# Shaping a nanobody against a Streptomyces NUDIX hydrolase

A tryptophan stands out on a helix near the start of this Streptomyces NUDIX hydrolase, its broad ring surrounded by alanines, arginines and other aromatic residues. That helix and the acidic loops nearby formed the target site for a series of nanobody designs. None of these binders was made or tested, so every structure and binding effect here is a computed prediction.

Target sequence: MDDDARRAWSRTVAYFRCLDEHATHRHHFRHTDEDGNHWYFEAVPDRDELVVIKQPEVTGSGRLLRYSWQHLEDAHGFLTDQPIDPAEDPVETVTAEEFGRVWAG

Starting nanobody: DVQLVESGGGLVQAGGSLRLSCAASGFRFLLLGMYWGRQAPGKGREWVSDIVGNNRLKYYASSVKGRFTISRDNAKNTLYLQMNNLKPEDTALYYCVKATPTDDGYSISVWGQGTQVTVSS

Modelled complex:
């Protein structure tokens, strides 16, 4: 039982870590929701999808939440496992520099 | 108020098919660390399948590989198990599980109640 839970979670960590470590192109996006939370995404290609590997969120109150393979989930949220579709999703492209400033806090 | 509810079980003849669903509520984007398990009468729990990413990496116990297919639908917050070519030895209570990291390693944070699959010869 504990081995099965550990296996499932370890496979999840390994997947996102591998994408982060082997990415040659990185895309950066931003979305502001109706509650004033600013969501940022660093996404990389995996076949026909853009997979999010880093996700800083600045809440309406100004708190910074950071999700990645090193910290996939906590009491406040989690790294999305939904790919970004720039044509369909309400996101706008941002620079790596802008993303980096938000990520660094 | 986090819940996992399995459905789709039943009585089926050997060689038949069933599709199980695991609907999650109280979570957003719940499918990290989720898997299907089963427990046959008088036996311990057996891991069956897990899935990583948006239907990207799928893993199966050797006893079900080639017959079972795991999938997920994020819009419905639901995990599925398509079971084909069922055998009497597949008879079990099937359940889904959410696991999360803790200070002590990994723990199961939510169990489903399970859905019974009975395969007659």
């Amino acid at each position: 039982m504990d081995d099965d839970a550990r296996r499932a979670w370890s496979r999840t960590v390994a997947y996102f870590r591998c994408l982060d470590e082997h990415a040659t192109h990185r895309h950066h996006f931003r979305h502001t929701d109706e509650d004033g939370n600013h969501w940022y995404f660093e996404a990389v290609p995996d076949r026909d999808e853009l997979v999010v590997i880093k996700q800083p969120e600045v809440t309406g109150s100004g708190r910074l939440l950071r999700y990645s393979w090193q910290h996939l989930e906590d009491a406040h949220g989690f790294l999305t496992d939904q790919p970004i579709d720039p044509a369909e999703d309400p996101v706008e492209t941002v620079t790596a520099e802008e993303f980096g400033r938000v990520w660094a806090g | 108020d986090v819940q996992l509810v399995e459905s789709g079980g039943g009585l089926v003849q050997a060689g038949g098919s069933l599709r199980l669903s695991c609907a999650a509520s109280g979570f957003r984007f719940l499918l990290l660390g989720m898997y299907w398990g089963r427990q046959a009468p008088g036996k311990g729990r057996e891991w069956v399948s897990d899935i990583v990413g948006n239907n990207r990496l799928k893993y199966y116990a050797s006893s079900v590989k080639g017959r079972f297919t795991i999938s997920r639908d994020n819009a419905k917050n639901t995990l599925y198990l398509q079971m084909n070519n069922l055998k009497p030895e597949d008879t079990a209570l099937y359940y889904c599980v959410k696991a999360t990291p803790t200070d002590d390693g990994y723990s199961i944070s939510v169990w489903g109640q399970g859905t019974q699959v009975t395969v007659s010869s």

Residues are numbered sequentially along each chain, without an antibody numbering scheme. Each change was made to the working design, meaning the best one so far, and compared with it.

## 1. P101K

The P101K variant was predicted to bind the target about as well as the starting nanobody. The proline, in the binder's CDR3 loop, rested against the target's tryptophan, W9, and so did the lysine, whose long carbon stem can also lie along a ring. Elsewhere, binder T100 gained a hydrogen bond to target E73, while binder L32 lost touch with W9. The proline stayed.

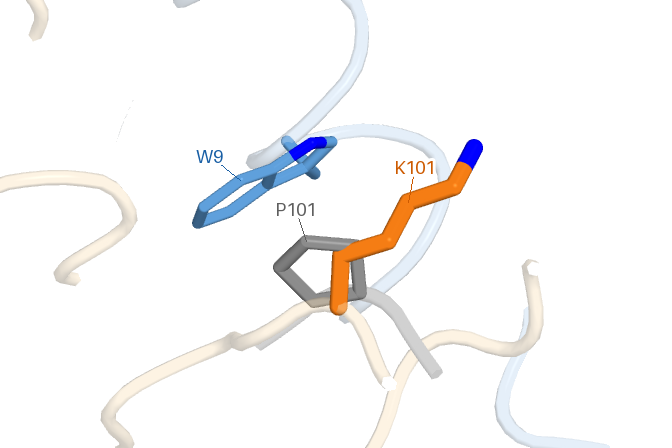
P101K beside target W9, with the old side chain in gray, the new one in orange and the target in blue. In every panel, a dashed line is a polar contact in that particular model; the text follows the consensus of the predictions, so the two can differ.

## 2. R56Y

The predicted binding outlook for R56Y was negative. This CDR2 arginine had formed salt bridges with target D46, D48 and E49, hydrogen-bonded to the backbone of D46, and leaned on Y15, R47 and E49. The tyrosine variant could not be placed reliably on the target, so its contacts were unknown. A reasonable inference is that a neutral ring could not replace a positive charge in such acidic surroundings.

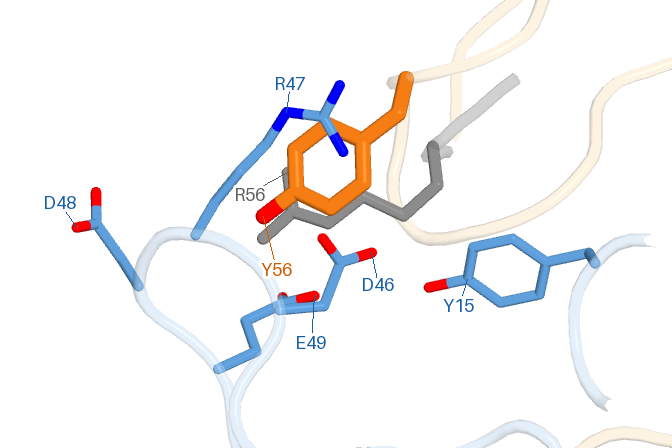
R56Y with target Y15, D46, R47, D48 and E49.

## 3. R56D

Honestly, the R56D mutant looked like a step backward in the predictions. It too gave no trustworthy bound structure. Aspartate is much shorter than arginine and opposite in charge, so it probably gave up the salt bridges to target D46, D48 and E49 and may have been repelled by them. The working design kept its arginine.

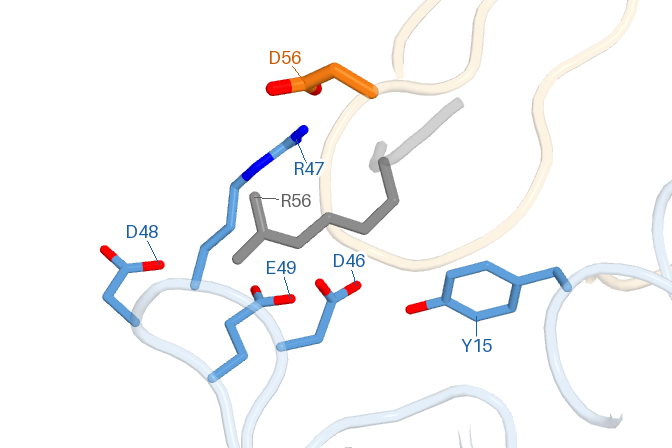
R56D with target Y15 and the stretch from D46 to E49.

## 4. V52M

Applied to the working design, V52M was predicted to disfavor binding strongly. The CDR2 valine had nestled against R11, T12 and Y15 on the target helix. Methionine is also hydrophobic, but it is longer and lacks valine's compact branching. With no dependable pose for the variant, crowding against the helix was only a plausible explanation.

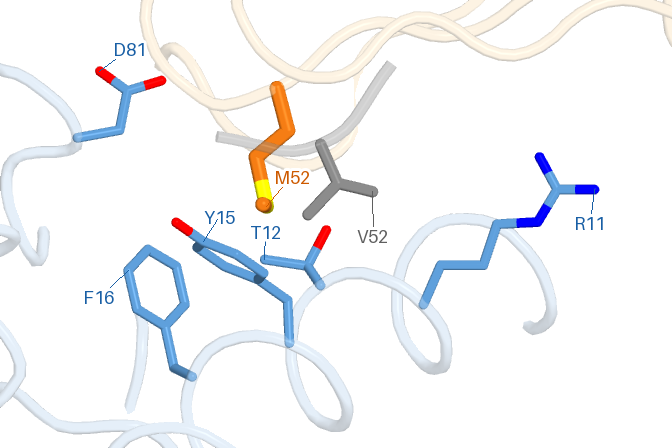
V52M with target R11, T12, Y15, F16 and D81.

## 5. V52E

Assessed for binding to the target, the V52E variant was predicted to be far weaker than the working design. Glutamate might seem a natural partner for target R11, one of the valine's neighbors, but no convincing complex emerged to support that pairing. Since uncharged methionine had also fared badly, size and shape probably mattered, with the burial of a charge perhaps adding to the cost.

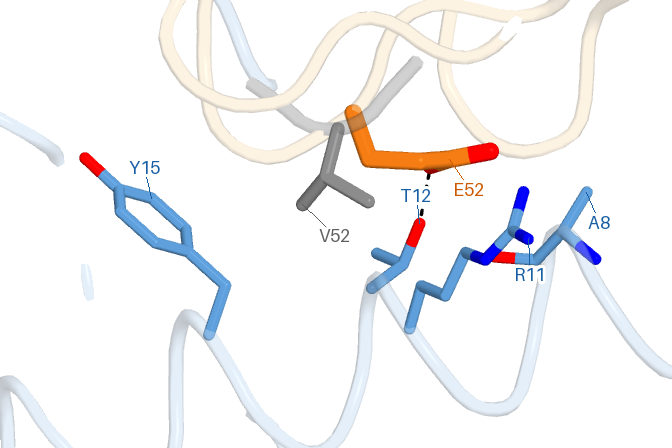
V52E with target A8, R11, T12 and Y15.

## 6. G33A

For predicted binding to the target, G33A was beneficial. The CDR1 glycine had only grazed target W9 and T12, whereas alanine packed against A8 and W9. Its methyl group apparently filled a small hydrophobic gap beside the helix. That seemed to outweigh the contacts lost between binder L32 and target W9, and between binder D50 and target A8. G33A became part of the working design.

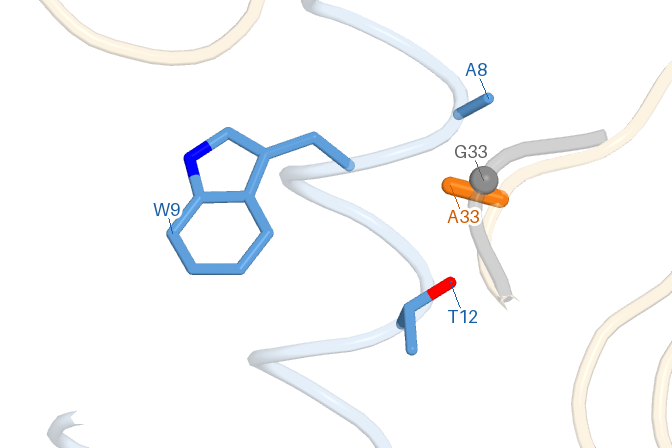
G33A with target A8, W9 and T12.

## 7. N54F

The N54F variant was expected to bind about as well as the working design. In CDR2, the asparagine had hydrogen-bonded to target E49 and touched P83. Phenylalanine instead lay along target D81, Q82 and P83, with its backbone hydrogen-bonded to D81. Binder W47 and Y106 also picked up contacts with target R7 and M1, respectively. The new contacts may simply have offset the lost bond to E49, and the asparagine stayed.

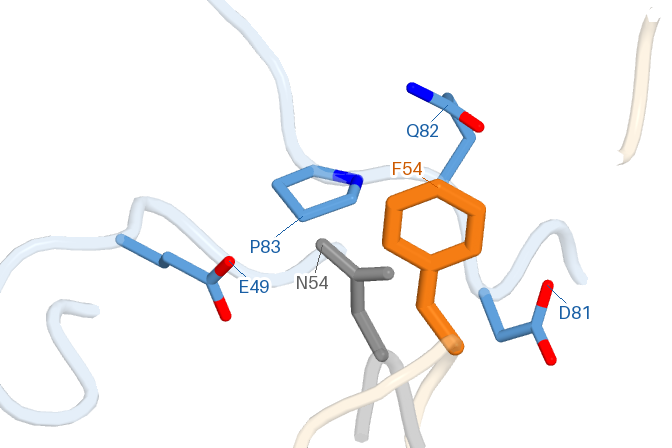
N54F with target E49, D81, Q82 and P83.

## 8. V52W

For V52W, the computed binding outlook was strongly negative. The largest side chain replaced a valine that had fitted closely against the target helix, and no reliable bound arrangement was found. Methionine, glutamate and tryptophan differ widely in chemistry, but all are bigger than valine, which suggested that this position had little spare room.

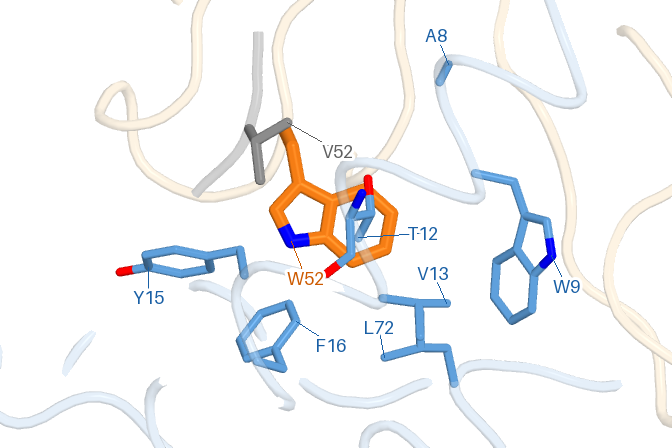
The V52W variant laid onto the working design's pose, with nearby target residues including W9, T12, Y15 and F16.

## 9. R56E

Frankly, the R56E mutant looked like a setback for predicted binding. The glutamate did find a partner, forming a salt bridge with target R47. However, it gave up arginine's bridges to target D46, D48 and E49, lost the packing on Y15, and brought a negative charge close to E49. Together with the tyrosine and aspartate results, this suggested that the loop preferred a positive partner despite having an arginine of its own.

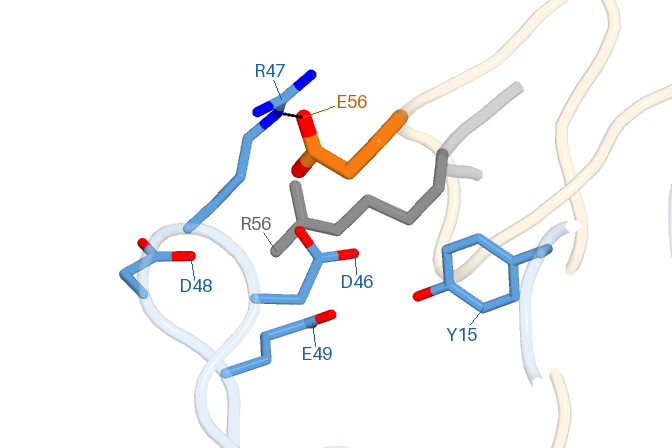
R56E with target Y15, D46, R47, D48 and E49.

## 10. D104W

Made in the working design, D104W disfavored binding in the predictions. The CDR3 aspartate had merely brushed target M1, and the tryptophan found no lasting contact at all. Elsewhere, binder L32, W47 and N54 gained packing against target T12, R7 and E49, respectively. These contacts did not explain the decline, and the change was dropped.

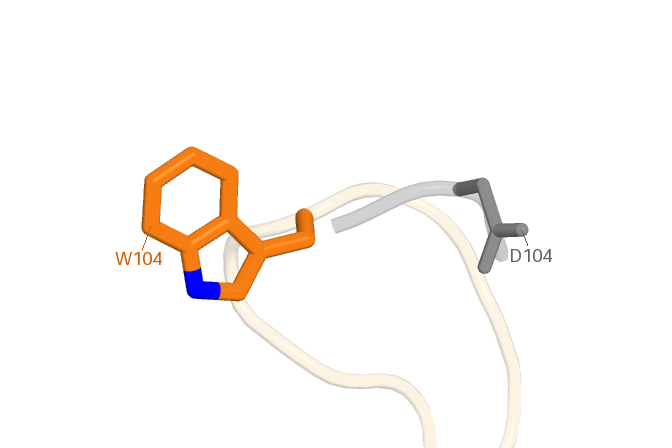
D104W, with the earlier binder laid onto the new pose and no target residue close enough to be drawn.

## 11. S107I

When its binding was modelled, the S107I variant held the target more strongly than the working design. The CDR3 serine had made no consistent contact, but isoleucine reached target A5, R6 and W9. A branched hydrocarbon suits that surface, which offers a methyl group, an arginine's carbon stem and an aromatic ring.

Neighboring contacts shifted too. Binder S109 gained a hydrogen bond to target D2, and binder W47 and D50 settled against target R7 and A8. Binder A33, V52 and R56 lost packing with target A8, T12 and R47, respectively. The working design now carried G33A/S107I.

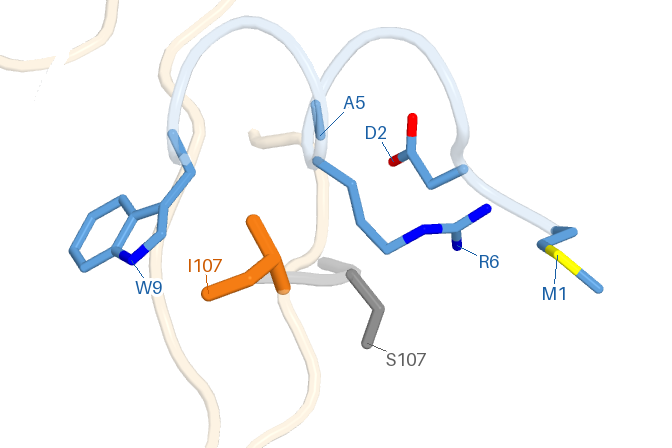
S107I with target M1, D2, A5, R6 and W9.

## 12. L32I

As far as predicted binding went, L32I was inconsequential. The CDR1 leucine had touched target F16, L72 and D81 and made a backbone hydrogen bond to D81, while isoleucine only skimmed that area. Binder N74 gained a hydrogen bond to the backbone of target D81, and binder A99 lost contact with target W9. The contacts did not make clear why the looser fit cost so little. Leucine was retained.

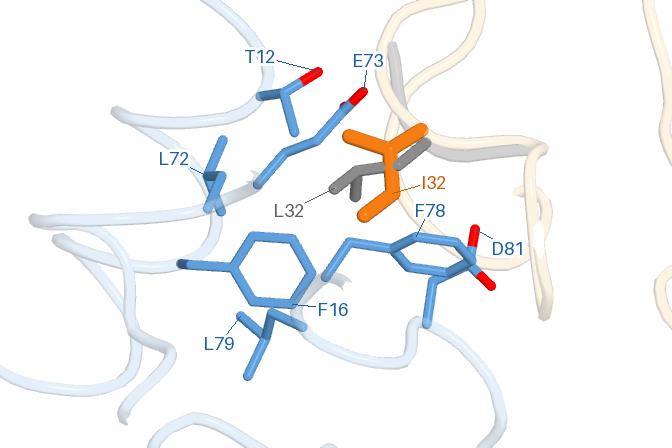
L32I among target residues including T12, F16, L72, L79 and D81.

## 13. R28K

The R28K variant and the working design were predicted to bind about equally. At this stage the CDR1 arginine lay just within reach of target H76, G77 and F78, and the lysine packed against F78. Both side chains are long, flexible and positive, which may be why the swap mattered little. It was not carried forward.

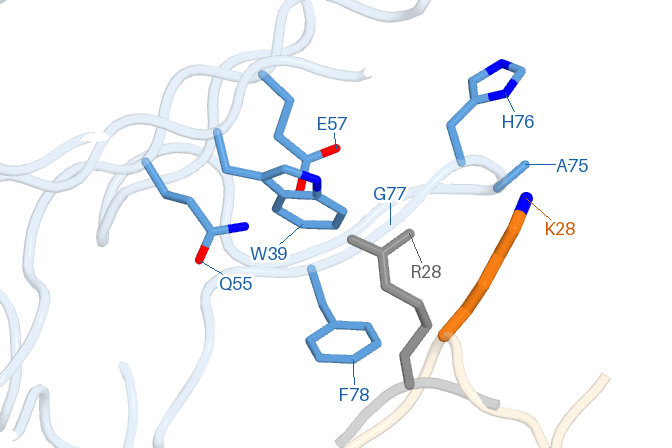
R28K among target residues including W39, E57, H76, G77 and F78.

## 14. A99G

The modelled binding outlook for A99G was unfavorable. This CDR3 alanine had sat against target A5 and W9, and glycine scarcely reached either. Binder A33 regained its contact with target A8, but that was apparently too little compensation. Removing the methyl group probably left a gap and may also have loosened the loop, so the alanine stayed.

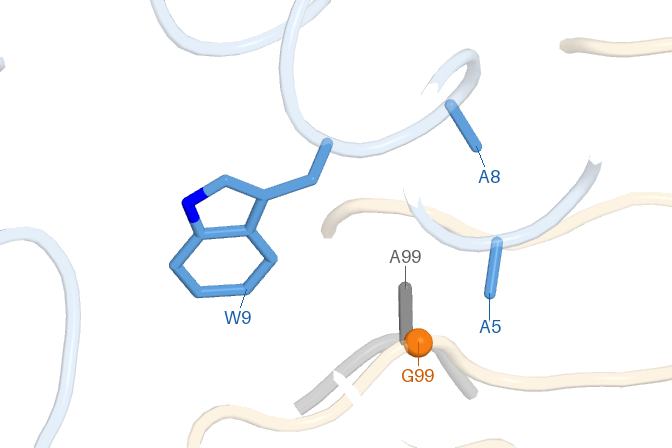
A99G with target A5, A8 and W9.

## 15. L30S

Honestly, the L30S mutant looked like an improvement in predicted binding. The CDR1 leucine had contacted only target F78. Serine kept that contact and added a hydrogen bond to target E73, suggesting that a small polar residue better suited a spot beside a carboxylate. Binder A33 also recovered its packing with target A8, while binder A99 lost touch with target W9. L30S joined the working design.

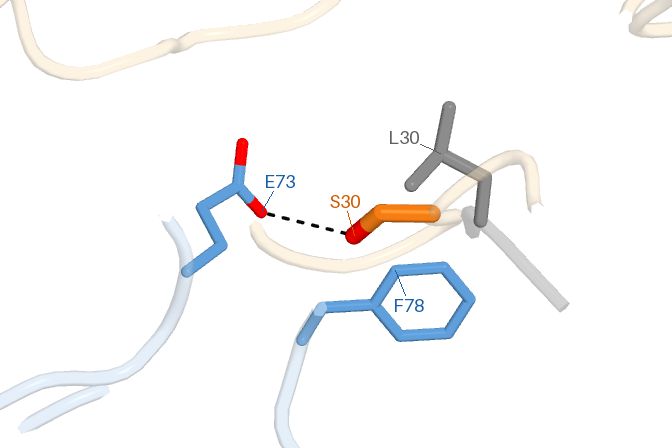
L30S with target E73 and F78.

## 16. G53P

Introduced into the working design, G53P was predicted to weaken binding sharply. The CDR2 glycine had hardly touched target Y15, whereas proline pressed against T12, Y15 and F16. Binder D50 and R56 also gained contacts, including a salt bridge from R56 to target D46.

However, hydrogen bonds disappeared between binder S30 and target E73, binder N54 and target E49, and the backbone of binder R56 and target R47. Proline cannot adopt many of the backbone shapes open to glycine, so it may have distorted the loop and shifted the wider fit. Glycine stayed.

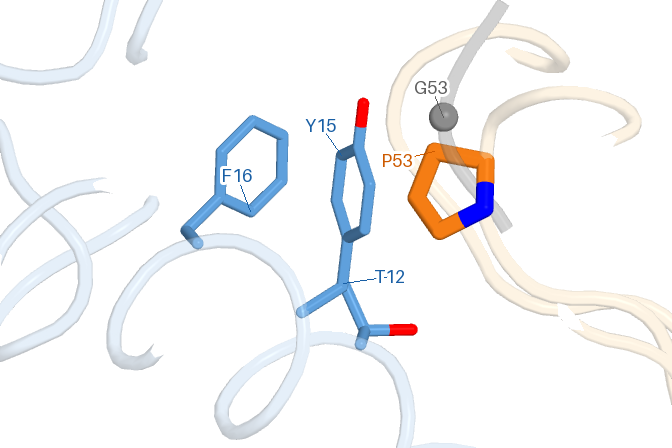
G53P with target T12, Y15 and F16.

## 17. P101R

Judged on computed binding, the P101R variant was about as strong as the working design. The proline by now touched both W9 and E73 of the target. Arginine kept only the W9 contact and formed no salt bridge with E73, while binder R56 gained packing against target E49. As with lysine earlier, a positive charge here appeared to offer no advantage, and the proline remained.

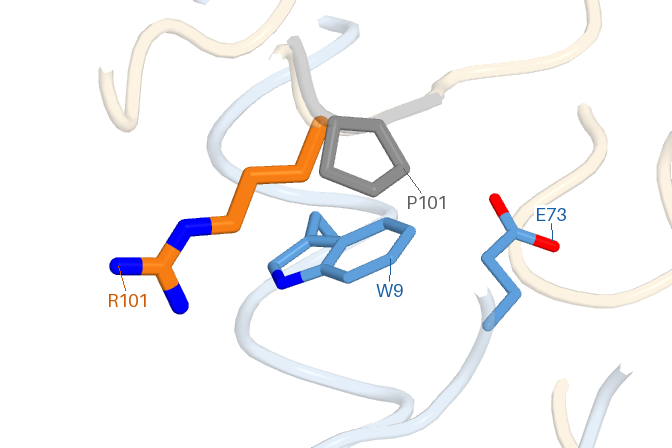
P101R with target W9 and E73.

## 18. D50W

For binding to the target, D50W was predicted to be harmful. The CDR2 aspartate had formed salt bridges with target R7 and R11 and touched A8. Tryptophan packed against the same residues but could not pair with the charges. Binder Y35 and R56 gained contacts, while binder T100 lost its hydrogen bond to target E73. The added packing probably could not repay the lost salt bridges, and the change was set aside.

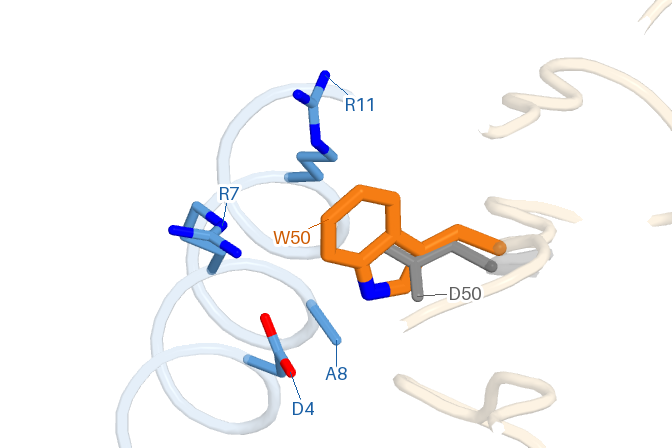
D50W with target D4, R7, A8 and R11.

## What this target wants from a binder

The best design of the series was L30S/G33A/S107I. It was predicted to bind far better than the starting nanobody, and its interface was modelled with confidence.

Final nanobody: DVQLVESGGGLVQAGGSLRLSCAASGFRFSLLAMYWGRQAPGKGREWVSDIVGNNRLKYYASSVKGRFTISRDNAKNTLYLQMNNLKPEDTALYYCVKATPTDDGYIISVWGQGTQVTVSS

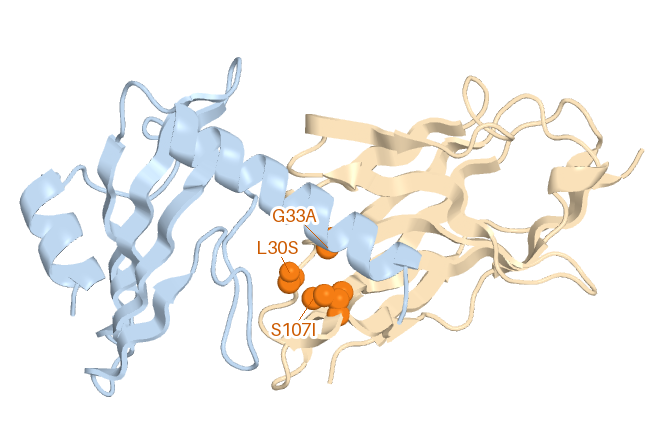
The whole final complex, with the target in pale blue, the binder in pale orange and the side chains changed by L30S/G33A/S107I as orange spheres.

The predictions favored well-fitted hydrophobic side chains around target A5, A8 and W9: alanine over glycine at binder positions 33 and 99, and isoleucine over serine at 107. Farther along the helix, by target R11 and Y15, they favored a compact valine at binder position 52 with a glycine beside it at 53.

Around that core, they favored complementary charges and hydrogen bonds. Binder D50 faced target R7 and R11, binder R56 faced the acidic stretch from target D46 to E49, and binder S30 bonded to target E73. Binder K98 and R72 also formed salt bridges with target E73 and D81, though neither was varied.

Binder positions 28, 32, 54 and 101 tolerated the replacements tried without a clear gain. The predictions argued most strongly against larger residues at 52 and proline at 53, and also against removing or reversing the charge at 56 and placing tryptophan at 50 or 104.